The target was a DUF1652 domain-containing protein from Pseudomonas.

Target sequence: MSALQLRKALESAFRPLSCDCTLSADGTLTIKLYEPCSGRVDLLVTAVRGDILASSSALSSLIEELSFEIDACRRSFSQIGRR

Starting minibinder sequence: PPVLVKIRKESIASVDSLKKRLEKKGIEYIIKEKGENFSIIIGSPDLSDDEIVETFEKILKPLEEEAEAKRLN

Predicted structure:
Amino acid sequence: MSALQLRKALESAFRPLSCDCTLSADGTLTIKLYEPCSGRVDLLVTAVRGDILASSSALSSLIEELSFEIDACRRSFSQIGRR
Amino acid sequence: PPVLVKIRKESIASVDSLKKRLEKKGIEYIIKEKGENFSIIIGSPDLSDDEIVETFEKILKPLEEEAEAKRLN
């Protein structure tokens, strides 16, 4: 699976967010999900092992975990009472 | 507004150093350990989302480089 296919999969899963994927020299990926209109970054994932590119099931598991954590994060941070 | 960051535990040499640097910059954080990852929620009442992400990346990059150097040795 290529980095382009990864980007398309992530953008499809997290629509309407845009995905920016960068491959580092050490073979790890940095994934950033952001809102294209405002530029607001909702998610930054660093040092992702490139082996997720070898398995669609690993990719699907990652997407499901990230979706759950994003929802939980927004609820938790609102409840902290940042006034 | 909060930003979710997910990093592998082996990507930084010390989470305490990360916490101290975030606090020095006035960034609020919640860090949870999930398996081989830290799940980090960061935010600030005073900084825009772009400023928060830029500041976090500046804090994180030298820590990642330090951890990478240790793995090579």

All structures described here, and all gains, losses and neutral effects on binding, were computed rather than measured.

## Step 1: positions 11 and 42

Two binder mutations, S to R at position 11 and I to K at position 42, were together predicted to leave binding about the same. The starting design, which served as the first reference, could not be placed reliably on the target. In the mutant, R11, in a loop, formed a salt bridge with target D26, while K42, on the third strand, only grazed target F77. These contacts brought no clear benefit, and neither mutation was kept.

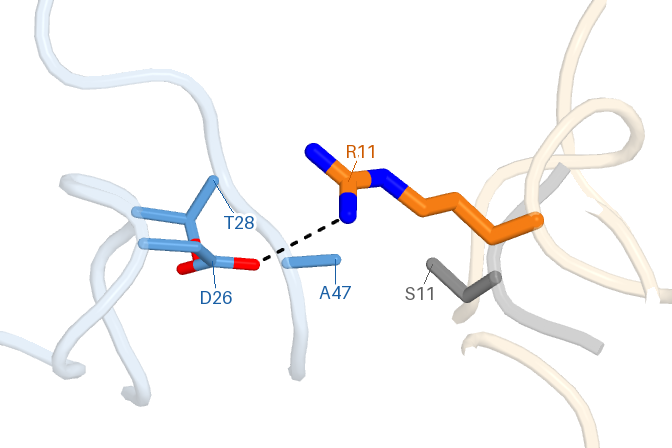
S to R at position 11 and I to K at position 42, with old side chains in gray, new ones in orange, and target D26, T28 and A47 in blue. Throughout, dashed lines are the polar contacts of just the one model drawn; some don't hold up in repeat predictions, and the text doesn't count them.

## Step 2: position 64

Mutating E to T at position 64, in the binder's second helix, had no appreciable effect on predicted binding. The binding mode was uncertain with either residue, so there were no contacts to compare. The starting design remained the reference.

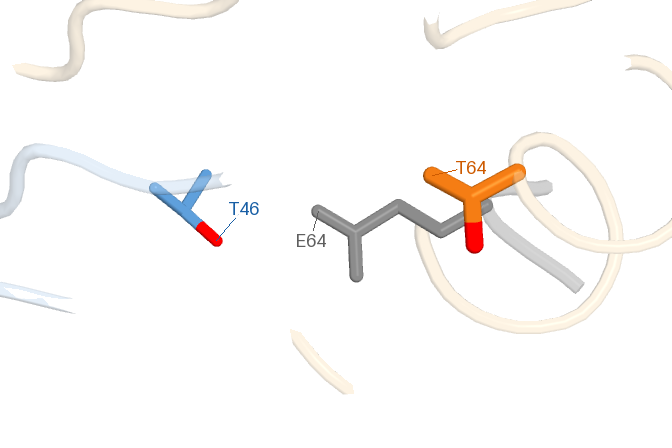
E to T at position 64, shown with target T46.

## Step 3: positions 6 and 7

The combination of K to R at position 6 and I to T at position 7 was predicted to strengthen binding greatly. Where the reference had lacked a defined placement, the binder's first strand now lay along a strand of the target. R6 made backbone hydrogen bonds with target L44 and T46, packed against V45 and E65, and formed salt bridges with E65 and E69 on the target's helix. Binder T7 rested against target T46 and hydrogen-bonded to it.

The arrangement paired a positive charge with an acidic patch and a small polar side chain with a threonine, although this step alone could not apportion the gain. The double mutant became the reference.

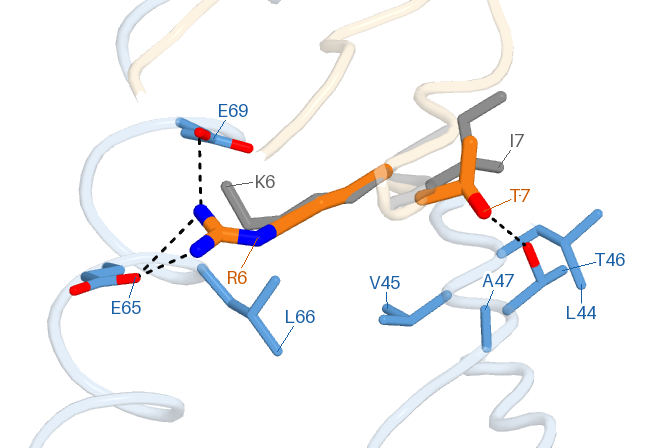
K to R at position 6 and I to T at position 7, with target residues including L44, V45, T46, E65 and E69.

## Step 4: position 7

With T to V at position 7, the design was expected to be a weaker binder. Valine resembles threonine in shape but has a methyl group in place of the hydroxyl. It lost the hydrogen bond to target T46 and kept only marginal contact with that residue. New packing of binder E57 against target L44 did not compensate, which suggested that the hydroxyl mattered. T7 was retained.

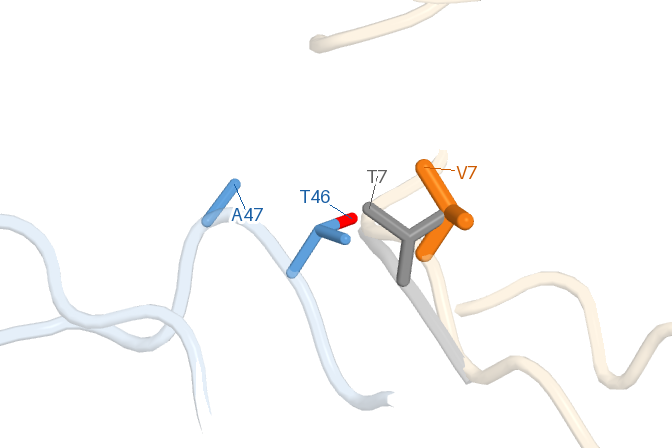
T to V at position 7, shown with target T46 and A47.

## Step 5: position 6

The reversion of R to K at position 6 left predicted binding essentially unchanged. Lysine preserved the backbone hydrogen bonds with target L44 and T46 and the salt bridges with E65 and E69, while packing against L66 in place of V45. Elsewhere, contacts gained by binder D49 and V53 accompanied losses at binder L4 and I41.

Either positive side chain thus appeared adequate. Because this variant differed from the starting design only by T7, it also pointed to threonine as the main source of the gain in step 3. The reference kept R6.

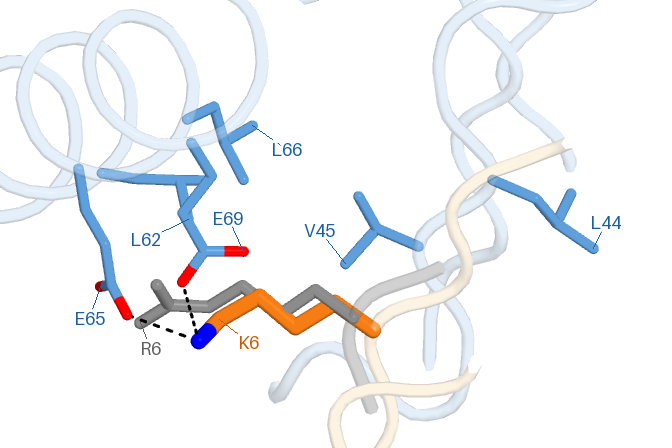
R to K at position 6, with target L44, V45, L62, E65, L66 and E69.

## Step 6: position 4

The mutation L to I at position 4 was predicted to be neutral. Both isomers supported the first strand's backbone hydrogen bonds with target D42 and L44, and both lay against target L43 and I70. Isoleucine exchanged a contact with target E69 for one with C73. This largely hydrophobic site seemed to accept either branching pattern, and L4 stayed.

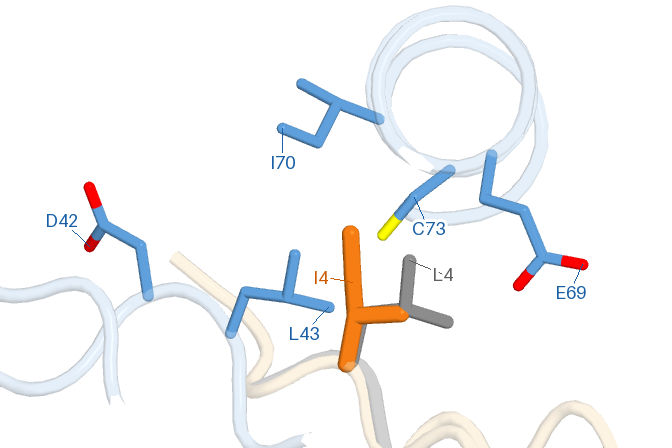
L to I at position 4, with target D42, L43, E69, I70 and C73.

## Step 7: position 60

A design carrying L to Y at position 60 was expected to bind about as well as the reference. Leucine, on the second helix, had packed against target T46, and tyrosine did the same while adding a hydrogen bond to it. However, binder E64 came close to the similarly charged target D26, and binder R6 lost its packing against target E65. These changes may have offset the new bond. The mutation was not carried forward.

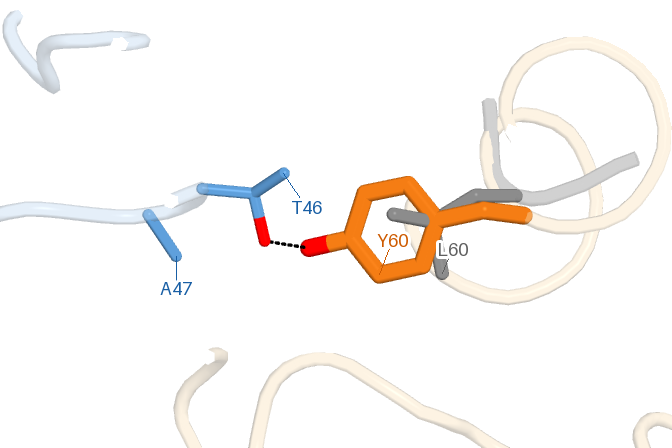
L to Y at position 60, shown with target T46 and A47.

## Step 8: position 5

Changing V to L at position 5 was predicted to weaken binding. Both side chains reached target L44 from the first strand, but in the mutant binder F56 lost its contact with L44 and binder E57 gained one. Binder T7 also acquired a hydrogen bond to the backbone of target T46. The longer leucine may have disturbed the packing around L44, although the contacts gave no clear explanation. V5 was kept.

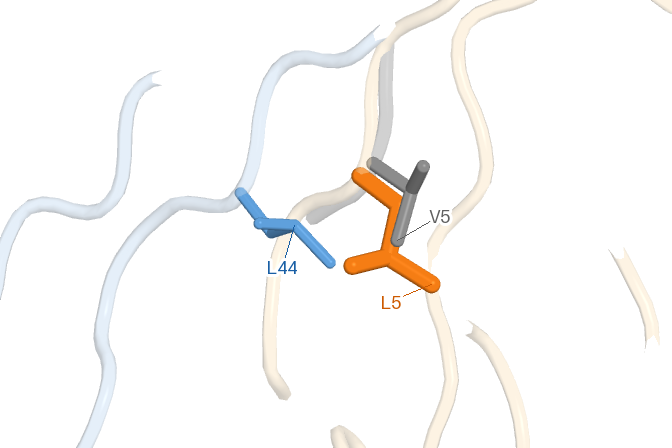
V to L at position 5, shown with target L44.

## Step 9: position 50

Predicted binding was much the same after mutation of D to E at position 50. The aspartate, on the second helix, had only skimmed target G39, R40 and V41, and glutamate made no persistent contact with the target. This side chain probably contributed little in either form, and the reference was unchanged.

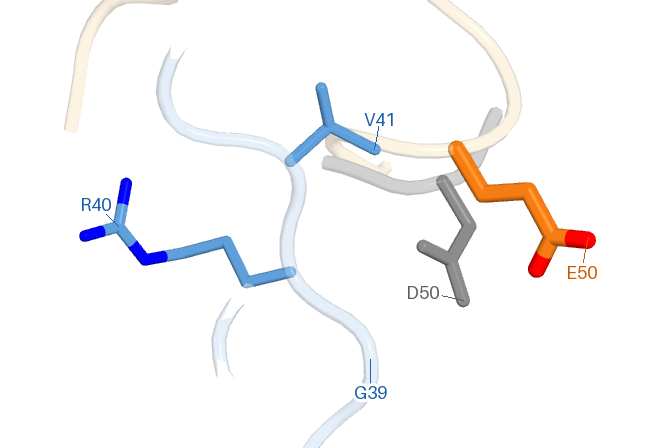
D to E at position 50, with target G39, R40 and V41.

## Step 10: position 57

The mutation E to W at position 57 was expected to give a weaker binder. Glutamate had formed a salt bridge from the second helix to target K32, whereas tryptophan leaned against target T46. The neighbouring binder F56 also lost its packing against target L44. Either the missing charge or the bulk of the indole ring could have been responsible, and E57 was retained.

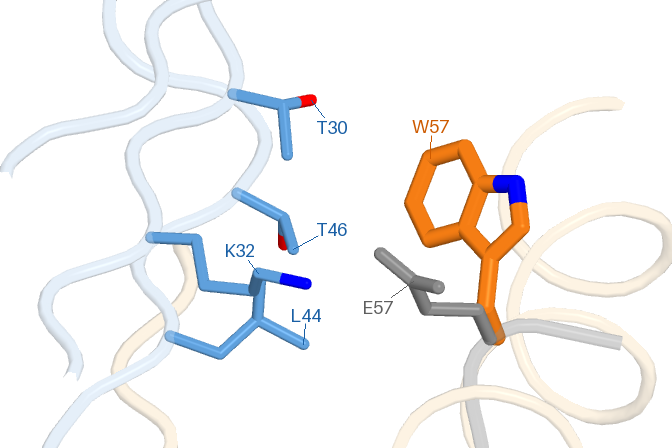
E to W at position 57, with target T30, K32, L44 and T46.

## Step 11: position 3

Changing V to I at position 3 was predicted to strengthen binding. Valine, on the first strand, had scarcely reached target R40, V41 and D42. Isoleucine, larger by one carbon, packed against V41. The second helix also engaged more closely: binder D49 contacted target V41 and hydrogen-bonded to its backbone, and binder V53 met target L44.

Better hydrophobic packing apparently outweighed the loss of the backbone bond from binder L4 to target D42 and of the salt bridge from binder E57 to target K32. That salt bridge therefore seemed dispensable, making bulk the likelier problem in step 10. The I3 design became the reference.

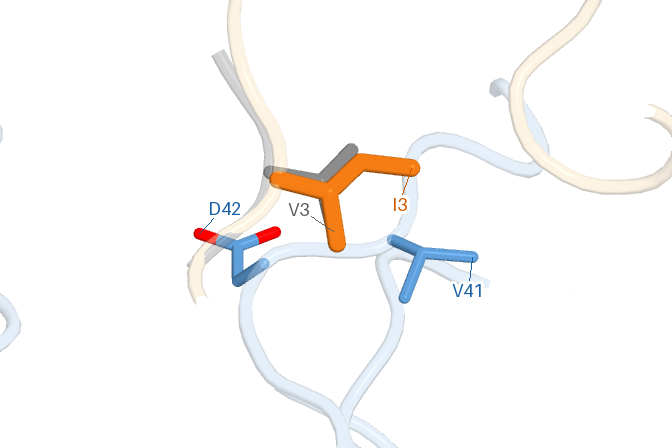
V to I at position 3, shown with target V41 and D42.

## Step 12: position 39

With S to L at position 39, the design was expected to be a stronger binder. Serine, on the third strand, had made only glancing contact with target E69, while leucine was long enough to pack against it. Although glutamate is charged at its tip, its methylene groups offer a surface for a nonpolar neighbour. Salt bridges also appeared between binder K34 and target E69 and between binder E10 and target R49, so part of the benefit may have been indirect. L39 was added to the reference.

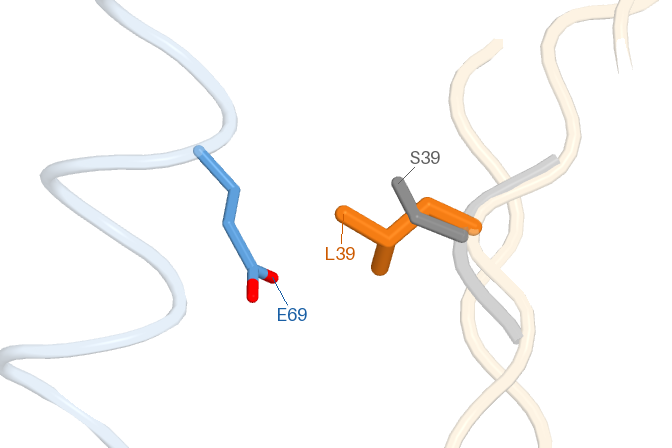
S to L at position 39, shown with target E69.

## Step 13: position 53

Weaker binding was predicted for V to I at position 53. From the second helix, valine had contacted both V41 and L44 of the target, but isoleucine kept only V41. Binder I3 and D49 also lost their packing against V41. The same enlargement that had helped at position 3 seemed here to crowd the residues sharing this patch, and V53 stayed.

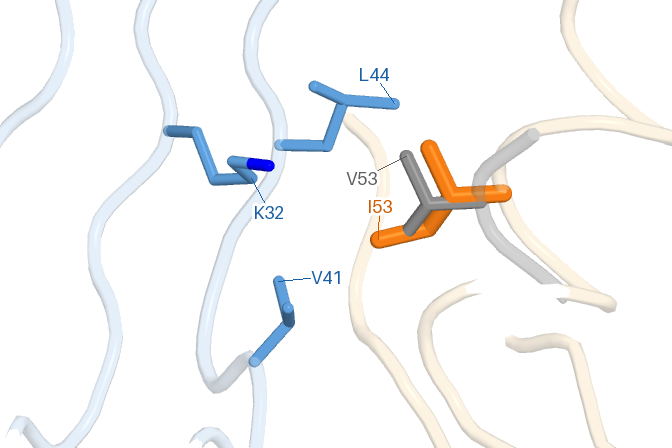
V to I at position 53, with target K32, V41 and L44.

## Step 14: position 41

Mutating I to Y at position 41 produced a design expected to be a much stronger binder. Isoleucine, on the third strand, had packed against target F77, and tyrosine extended across both C73 and F77. The binder's N-terminus changed partners as well. P1 left target R40, settled against R74 and made a backbone hydrogen bond to R82, while P2 gained contact with target C73.

The broad aromatic ring plausibly covered this hydrophobic surface better and helped to seat the prolines. No hydrogen bond from its hydroxyl to the target was seen. The Y41 design became the reference.

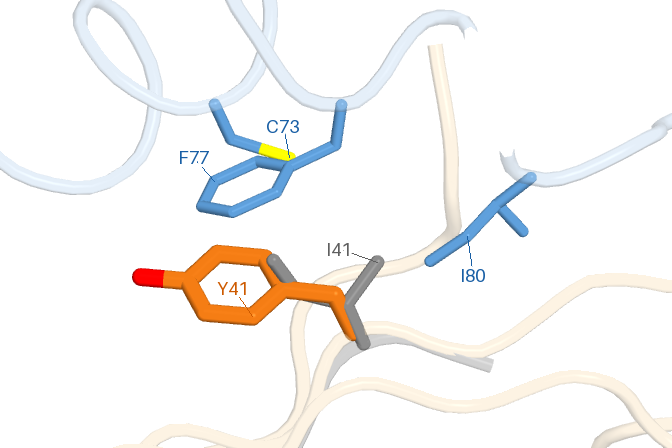
I to Y at position 41, with target C73, F77 and I80.

## Step 15: position 34

The mutation K to Y at position 34 was predicted to weaken binding. Lysine, on the second strand, had formed a salt bridge with target E69, which the uncharged tyrosine only brushed. The contacts that binder P1 and P2 had gained in step 14 also disappeared, as P1 returned to target R40 and binder D49 formed a salt bridge with that arginine. A positive charge appeared to suit this acidic site better than a ring, and K34 was kept.

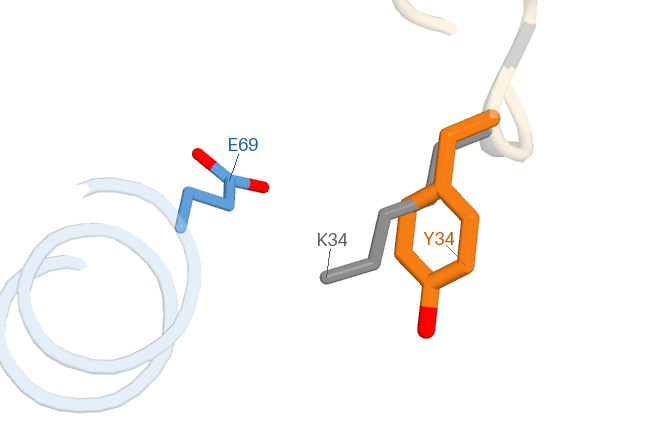
K to Y at position 34, shown with target E69.

## Step 16: position 2

A design with P to Y at position 2 was expected to be a weaker binder. Proline, in the N-terminal loop, had nestled against target C73, F77 and I80, with a backbone hydrogen bond to R82. Tyrosine retained only the packing against F77, and its backbone bonded to target R40 instead. Binder P1 lost contact with target R74, and binder L4 and E28 lost hydrogen bonds to target D42 and G81, respectively.

A new salt bridge from binder D49 to target R40 did not make up the difference. The compact, rigid proline probably held the terminus in a better-fitting shape, and it was retained.

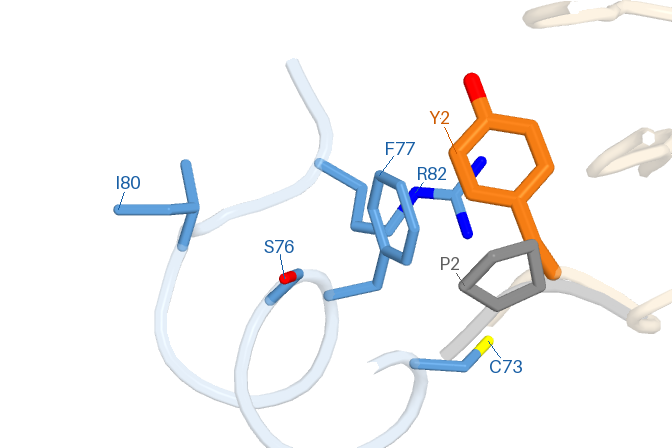
P to Y at position 2, with target C73, S76, F77, I80 and R82.

## Step 17: position 42

Changing I to F at position 42 was predicted to weaken binding greatly. Neither side chain engaged the target much from the third strand: isoleucine had lightly touched I80 and R82, and phenylalanine just reached F77. Yet the binder shifted on the target. Binder P1 lost its contacts with target R74 and R82, and P2 parted from target I80, while binder R8 gained contact with target A47. The ring may have been too large to fit in the existing orientation, and the mutation was discarded.

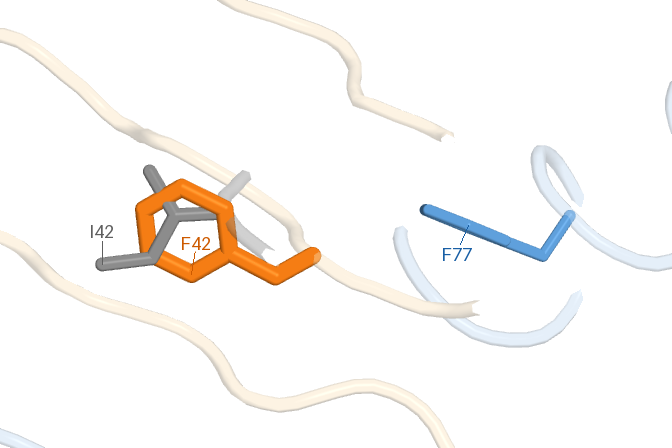
I to F at position 42, shown with target F77.

## The final design and the target's preferences

The best design was the reference established in step 14. It carried V to I at position 3, K to R at position 6, I to T at position 7, S to L at position 39 and I to Y at position 41. Its interface was modelled with confidence, and it was expected to be a much stronger binder than the starting design.

Final sequence: PPILVRTRKESIASVDSLKKRLEKKGIEYIIKEKGENFLIYIGSPDLSDDEIVETFEKILKPLEEEAEAKRLN

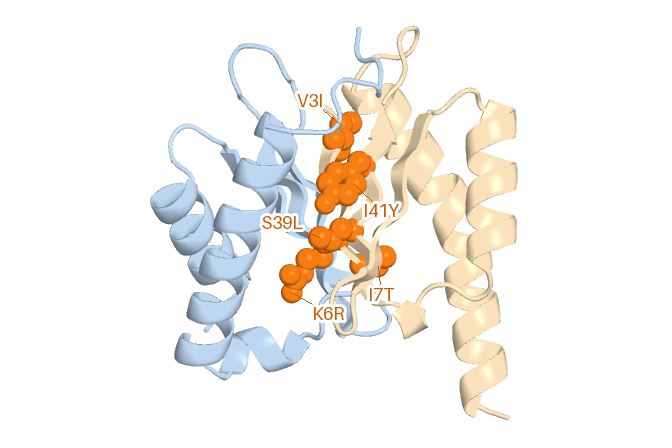
The final complex, with the target in pale blue, the binder in pale orange and the side chains that differ from the start as orange spheres.

The predictions favored a binder whose first strand paired with the target's strand from D42 to T46, through the backbone at binder positions 4 and 6. Along this strand they favored isoleucine at position 3, leucine or isoleucine at 4, valine at 5, and a threonine at 7 that could hydrogen-bond to target T46. The target's acidic E65 and E69 were well matched by arginine or lysine at binder position 6, with lysine at 34 and leucine at 39 also meeting E69. The hydrophobic surface around target C73 and F77 was best served by tyrosine at binder position 41 and proline at 2.

Added size was favored where a side chain had fallen short of a nearby surface, as at binder positions 3, 39 and 41. It was disfavored at positions 5 and 53, where valines already fitted against the target's strand. The predictions also argued against removing the hydroxyl at binder position 7, and against the aromatic replacements tried at positions 2, 34, 57 and especially 42.